User: The methionine that begins the target's chain lies right in the site this minibinder covers. The target is an abasic site processing protein from Pseudomonadota.

Target sequence: MCGRYALFSKNKIKKKFNIFIKPNYNLCPSNTVLVLDKEATPKFMKWHFKPLWGKSSFNIINARIETLSSKAVFKNSLRCIFIADGYFEWKRIKNIKKPFYHYYKSDLMFFAGIYNSNLECCIVTKESNKEISHIHNRQPLLLKKLSLKNWLKSNYDSSDISNDLIYYHEVDVKVNNPHNNDISNILEIK

Starting binder: NVEDIVDDIINFLIMFSRKQKRFSVESDEFREFLRFMNPDASDEEIEEAIERAEEDPLFFIYSEFN

The predicted pose of the binder on its target:
Amino acid sequence: MCGRYALFSKNKIKKKFNIFIKPNYNLCPSNTVLVLDKEATPKFMKWHFKPLWGKSSFNIINARIETLSSKAVFKNSLRCIFIADGYFEWKRIKNIKKPFYHYYKSDLMFFAGIYNSNLECCIVTKESNKEISHIHNRQPLLLKKLSLKNWLKSNYDSSDISNDLIYYHEVDVKVNNPHNNDISNILEIK
Amino acid sequence: NVEDIVDDIINFLIMFSRKQKRFSVESDEFREFLRFMNPDASDEEIEEAIERAEEDPLFFIYSEFN
Repeated sequence: MCGRYALFSKNKIKKKFNIFIKPNYNLCPSNTVLVLDKEATPKFMKWHFKPLWGKSSFNIINARIETLSSKAVFKNSLRCIFIADGYFEWKRIKNIKKPFYHYYKSDLMFFAGIYNSNLECCIVTKESNKEISHIHNRQPLLLKKLSLKNWLKSNYDSSDISNDLIYYHEVDVKVNNPHNNDISNILEIK
Repeated sequence: NVEDIVDDIINFLIMFSRKQKRFSVESDEFREFLRFMNPDASDEEIEEAIERAEEDPLFFIYSEFN
């Protein structure tokens, strides 16, 4: 389950997308987040996908790629791209939960996503790559920069998955509190 | 499948954690959400997924133990 991420590279976002963002080092479910819509247009959407025929309290933050096409709740969903600097996952060691920040060394991450006509979105997840699976068994579906439109136009296959090296380090547990959203959330402890 | 139900449990718990209420796997809202997301799931699959979800790090972060 992917439940936290960061987007803080405001100059890079302005240059690439002509969009102003406020740096956020702890994006949480139901926050307003920057995505590319089905036309690859930058949009701000709510990170909580609400199925149109369910209760208004049914909020979905992830969809598994393995069953995305078979679950009725995702029928007629549109495809989007989450823009991120990196994401957080927790490793369980006995009774201790240790947060790790995951990132690309020199570029943005692009998560596959879905959304609805109300501009409500969720992250698409996959089984973690072997190199990071000791931290957590799920990760965002990370797309190659040159393959984003394959996802958006429903022409996605496994060749569109990024093979870039994911770097990670342990961060302070203060990131657990959703009100802590400053740069110290991504700094390596020790 | 059971893996989908496990993720749906964690999803519910993350969204529920914003409420000042005690979470219970026996609650009608929780069970209704799981059936909504997984209409073909058997009772055995749901109970297996609950057991597996209780092992997940995020379950402990977002659930009440008291």

How should I read the answers about each candidate?

Advisor: Every structure and outcome here is computed, and none has been checked by experiment. Substitutions are in the binder, and each candidate is built on and compared with the best design so far.

User: Is N11I+N38F expected to enhance or reduce affinity?

Advisor: It is expected to reduce it sharply, leaving no reliable binding pose. Binder N11, in helix 1, hydrogen-bonds to the backbone of target N59 and I61, which an isoleucine side chain cannot do. Binder N38, in a loop, only grazes target K71, so position 11 is the likelier cause.

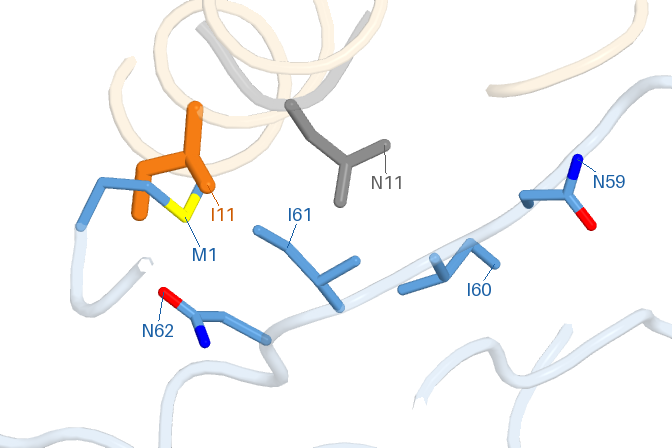
N11I laid onto the earlier design's pose near target N59, I60 and I61, with the old side chain gray, the new one orange and target residues blue. The close-ups each come from a single predicted structure, whose polar contacts are dashed; a bond that most other predictions lack is treated as absent in the text.

User: Does I14L+E54K improve on the best design so far?

Advisor: No, it is predicted to be a large step backward, with no dependable pose. Binder I14 rests against target P29 and I61, where leucine's different branching may fit poorly. E54K, in helix 3, may also put a positive charge near target R92. Either could be responsible.

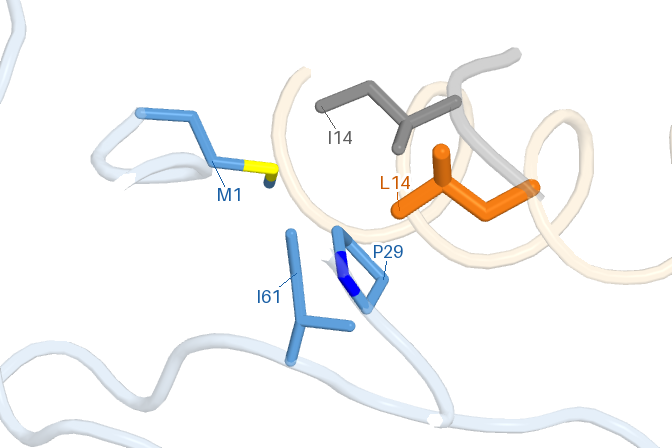
I14L beside target M1, P29 and I61.

User: Does D4H+D7Y favor binding or disfavor it?

Advisor: The prediction strongly disfavors it, and the binder finds no convincing placement. Both helix 1 aspartates form salt bridges with target R64, and D4 also hydrogen-bonds to target T67. Swapping both for bulky rings probably leaves that arginine without a partner.

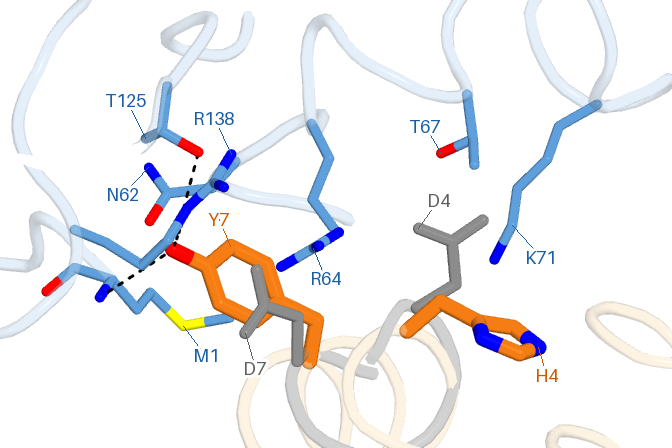
D4H and D7Y near target M1, R64 and T67.

User: With F33Y+E54A+E55I, would the binder hold the target more firmly?

Advisor: No, about as firmly as before in the prediction, so none is kept. In helix 2, Y33 lies against target F58 just as phenylalanine does. Binder I55 trades a salt bridge to target R92 for packing and retains the backbone hydrogen bond, while A54 gives up only a marginal contact.

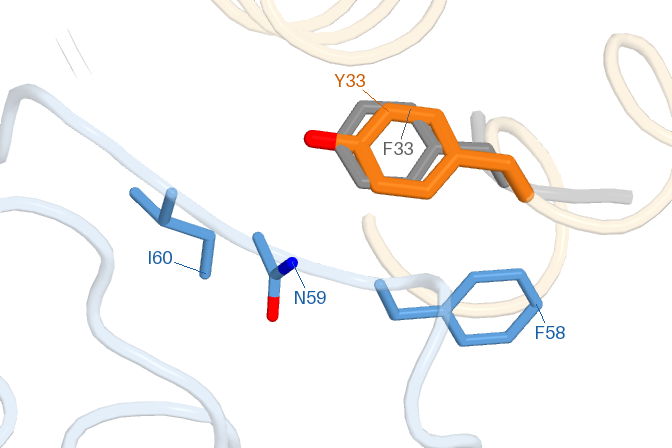
F33Y beside target F58, N59 and I60.

User: Should D8K+F36E count as a gain-of-binding variant?

Advisor: No, it is predicted to lose binding heavily, and no trustworthy pose remains. D8K turns a salt bridge with target K71 into a likely repulsion. F36E puts a charge where the helix 2 ring nestles among target P51, W53, G54, F58 and V73, a largely nonpolar patch. Both look costly.

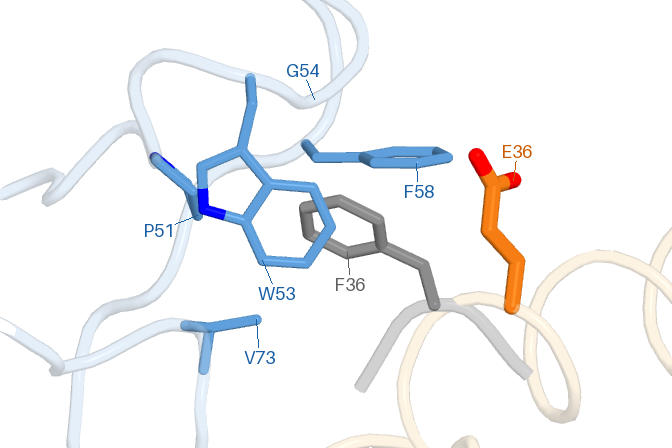
F36E laid onto the earlier design's pose among target P51, W53, G54, F58 and V73.

User: Does L58W+S63M make a better or a worse binder?

Advisor: A better one by prediction, and both substitutions carry forward. Binder L58, in helix 4, touches target M1 and W90. Tryptophan also reaches target G3 and R4, and hydrogen-bonds to target E89 and the M1 backbone. Position 63 has no lasting contact either way, so fuller packing at 58 is the likely benefit.

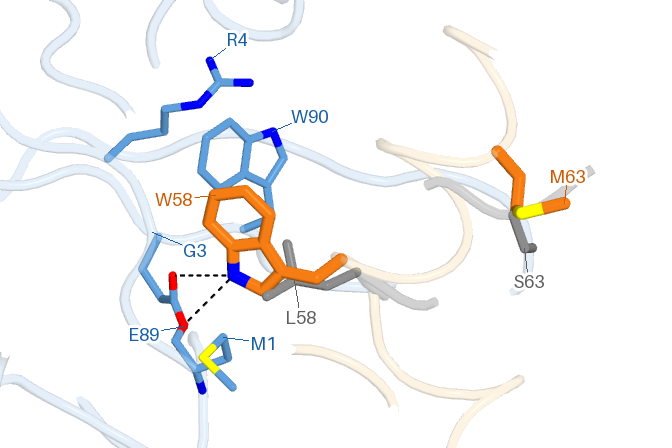
L58W and S63M, with target M1, G3, R4, E89 and W90.

User: Is P57G+E64K expected to raise or lower affinity?

Advisor: It is expected to lower it greatly, with the pose becoming uncertain. Binder P57 sits against target W90, R92 and H136; glycine removes that surface and may loosen helix 4. E64K could add repulsion from nearby target K97.

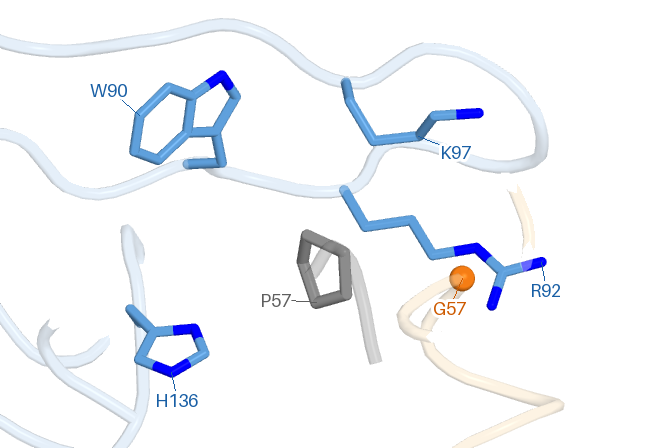
P57G laid onto the earlier design's pose near target W90, R92, K97 and H136.

User: Is D7S+Q20G+F60E an improvement?

Advisor: Yes, a predicted improvement, and all three are kept. Binder F60 merely leans on target R92 and K97, whereas E60 forms salt bridges with them. That charge match plausibly outweighs what S7 gives up, namely the salt bridge to target R64 and contact with target M1. Loop position 20 stays clear of the target.

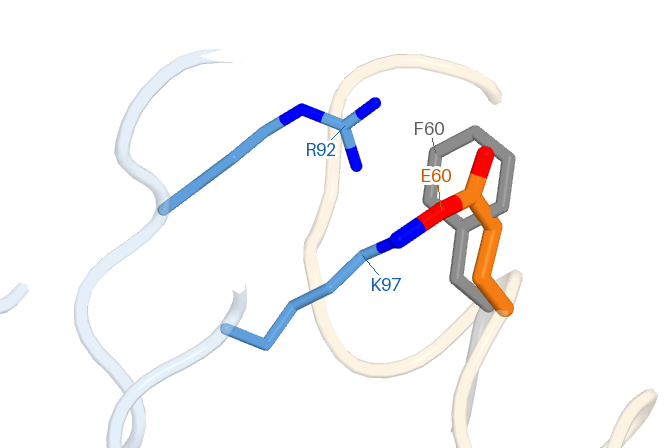
F60E beside target R92 and K97.

User: Would I14D+K19R work for binding or against it?

Advisor: Against it, in the prediction, so it is dropped. Binder D14 still touches target P29 and I61 but loses M1, and it brings a charge into nonpolar surroundings. Binder R19 turns a glancing contact with target S57 into a hydrogen bond to its backbone, apparently too little to compensate.

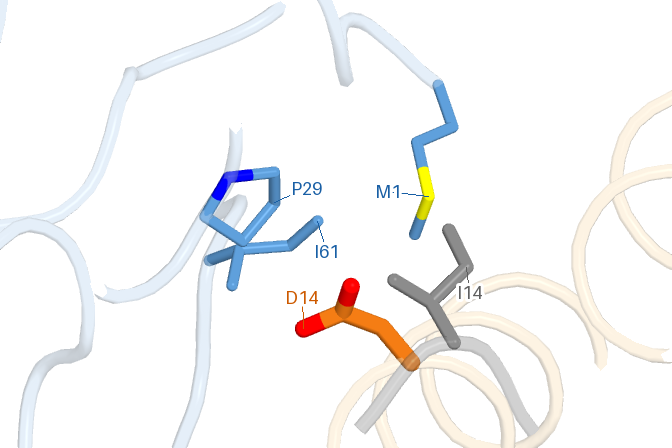
I14D beside target M1, P29 and I61.

User: Would E3D+N11S+R18I give a firmer hold?

Advisor: Yes, a firmer hold is predicted, and this becomes the best design so far. Binder D3 forms a salt bridge with target R64, which E3 hardly reaches. Binder S11 loses the bond to target N59 but keeps the one to the target I61 backbone. Binder I18 exchanges a hydrogen bond with target S30 for nonpolar contact with P29. No single substitution can claim the gain.

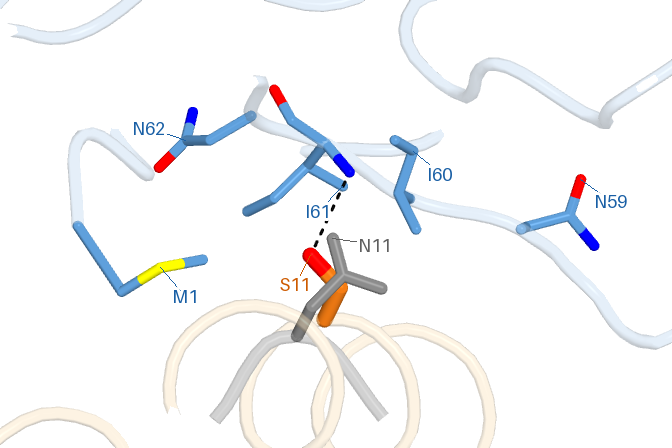
N11S beside target N59, I60, I61 and N62.

User: Does I61L+Y62R gain binding?

Advisor: No, a large loss is predicted. In helix 4, L61 stays on target W90 and adds N176. Binder Y62, however, hydrogen-bonds to target R4, and R62 makes no stable contact, perhaps because like charges repel. Binder E29 and E32 also lose contacts with target S57 and K55.

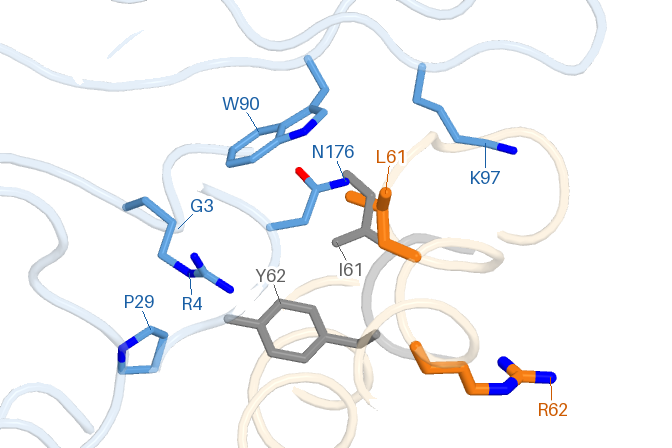
I61L and Y62R near target R4, W90 and N176.

User: Is the binder better or worse with S11V+F65L?

Advisor: Much worse, as modelled. Binder V11 touches target M1 but loses target I60 and the hydrogen bond to target I61. As with isoleucine, this suggests that position 11 needs a polar group. Binder L65 keeps target P178 but loses N177, which may contribute.

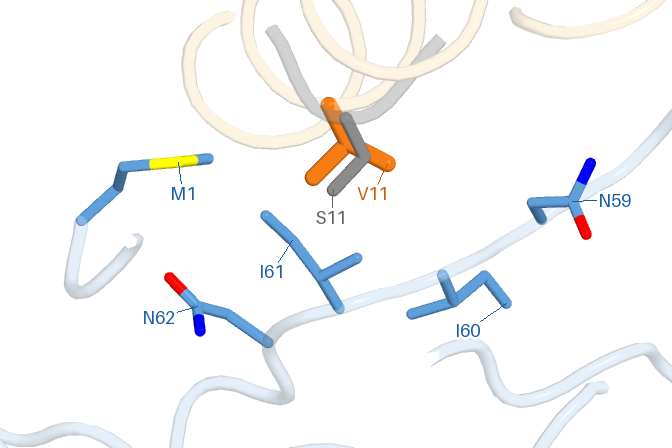
S11V beside target M1, I60 and I61.

User: Should I expect E29S+F65Y to enhance or reduce affinity?

Advisor: Expect it to reduce affinity. In helix 2, the shorter S29 touches target F58 but loses glutamate's hydrogen bond to target S57. Binder Y65 shifts from target P178 toward N176, and binder W58 loses its bond to target E89. Any of these could explain the decline.

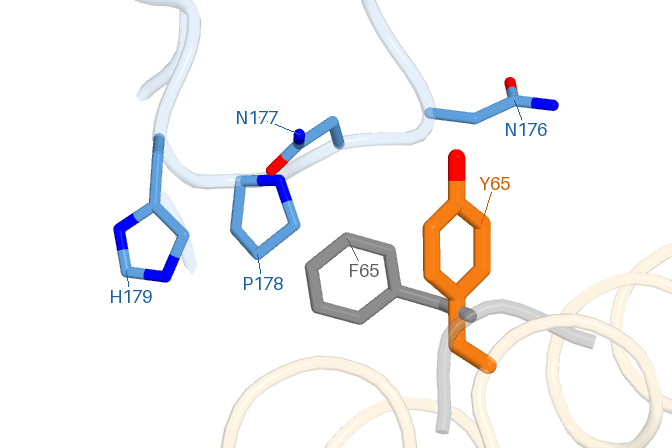
F65Y beside target N176, N177 and P178.

User: Is S7D+W58F a step forward from the best design so far?

Advisor: Yes, it is predicted to be, and both carry forward. Restoring binder D7 recovers the salt bridge with target R64 and contact with M1. Binder F58 loses tryptophan's hydrogen bonds but still packs against target M1, G3, R4 and W90, so ring packing may be what matters. Binder E55 takes over from E60 in pairing with target R92.

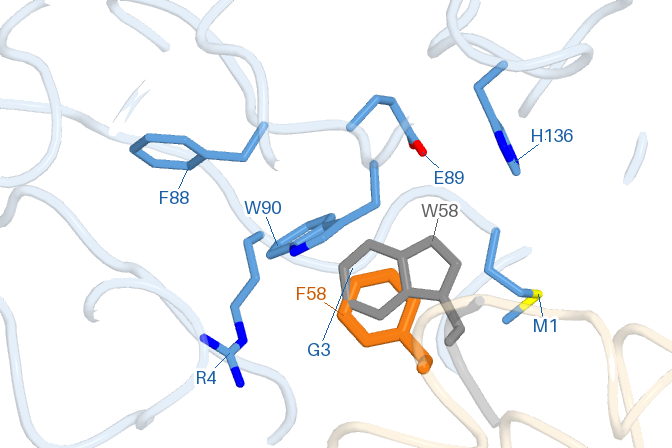
W58F among target M1, G3, R4, E89 and W90.

User: Is binding favored or disfavored by I9V+F58W?

Advisor: Disfavored, in the prediction, so neither is kept. Binder position 9 makes no consistent contact before or after. Binder W58 regains its hydrogen bonds to target M1 and E89, but target R92 switches from binder E55 to E60, and binder M37 loses target P51. The contacts do not clearly explain the decline, and valine could be affecting the binder's own fold.

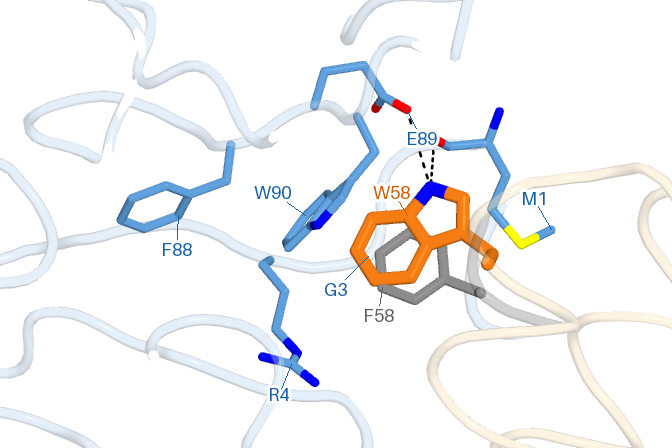
F58W among target M1, G3, R4, E89 and W90.

User: Which design comes out best overall?

Advisor: The one from S7D+W58F, which differs from the start by E3D+N11S+R18I+Q20G+L58F+F60E+S63M. It is predicted to bind far better than the starting design, with a confidently modelled interface.

Final binder: NVDDIVDDIISFLIMFSIKGKRFSVESDEFREFLRFMNPDASDEEIEEAIERAEEDPFFEIYMEFN

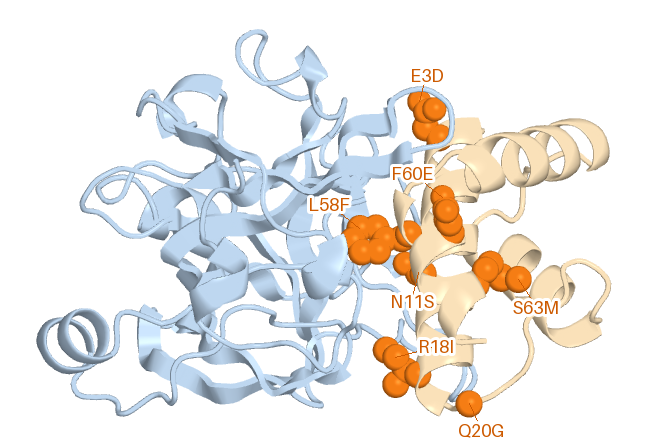
The final complex, with the target pale blue, the binder pale orange and side chains that differ from the start as orange spheres.

User: What does this target want from a binder?

Advisor: The predictions favor acidic side chains facing its basic ones: binder D3 and D7 at target R64, D8 at target K71, and E55 and E60 at target R92 and K97. Binder position 11 appears to need a small polar side chain that bonds to the target I61 backbone, while binder E29 and Y62 supply hydrogen bonds to target S57 and R4.

They also favor nonpolar packing: binder I14 and I18 on target P29, binder F36 in the patch around target W53 and F58, binder P57 on target W90, and binder F65 on target P178. Binder position 58 suits an aromatic ring between target M1 and W90, with phenylalanine somewhat ahead of tryptophan.

They argue against nonpolar side chains at binder position 11, acids at 14 or 36, glycine at 57, bulky rings replacing the aspartates at 4 and 7, and positive charges facing the target's arginines and lysines. Because every candidate combines substitutions, these position-by-position preferences remain inferences.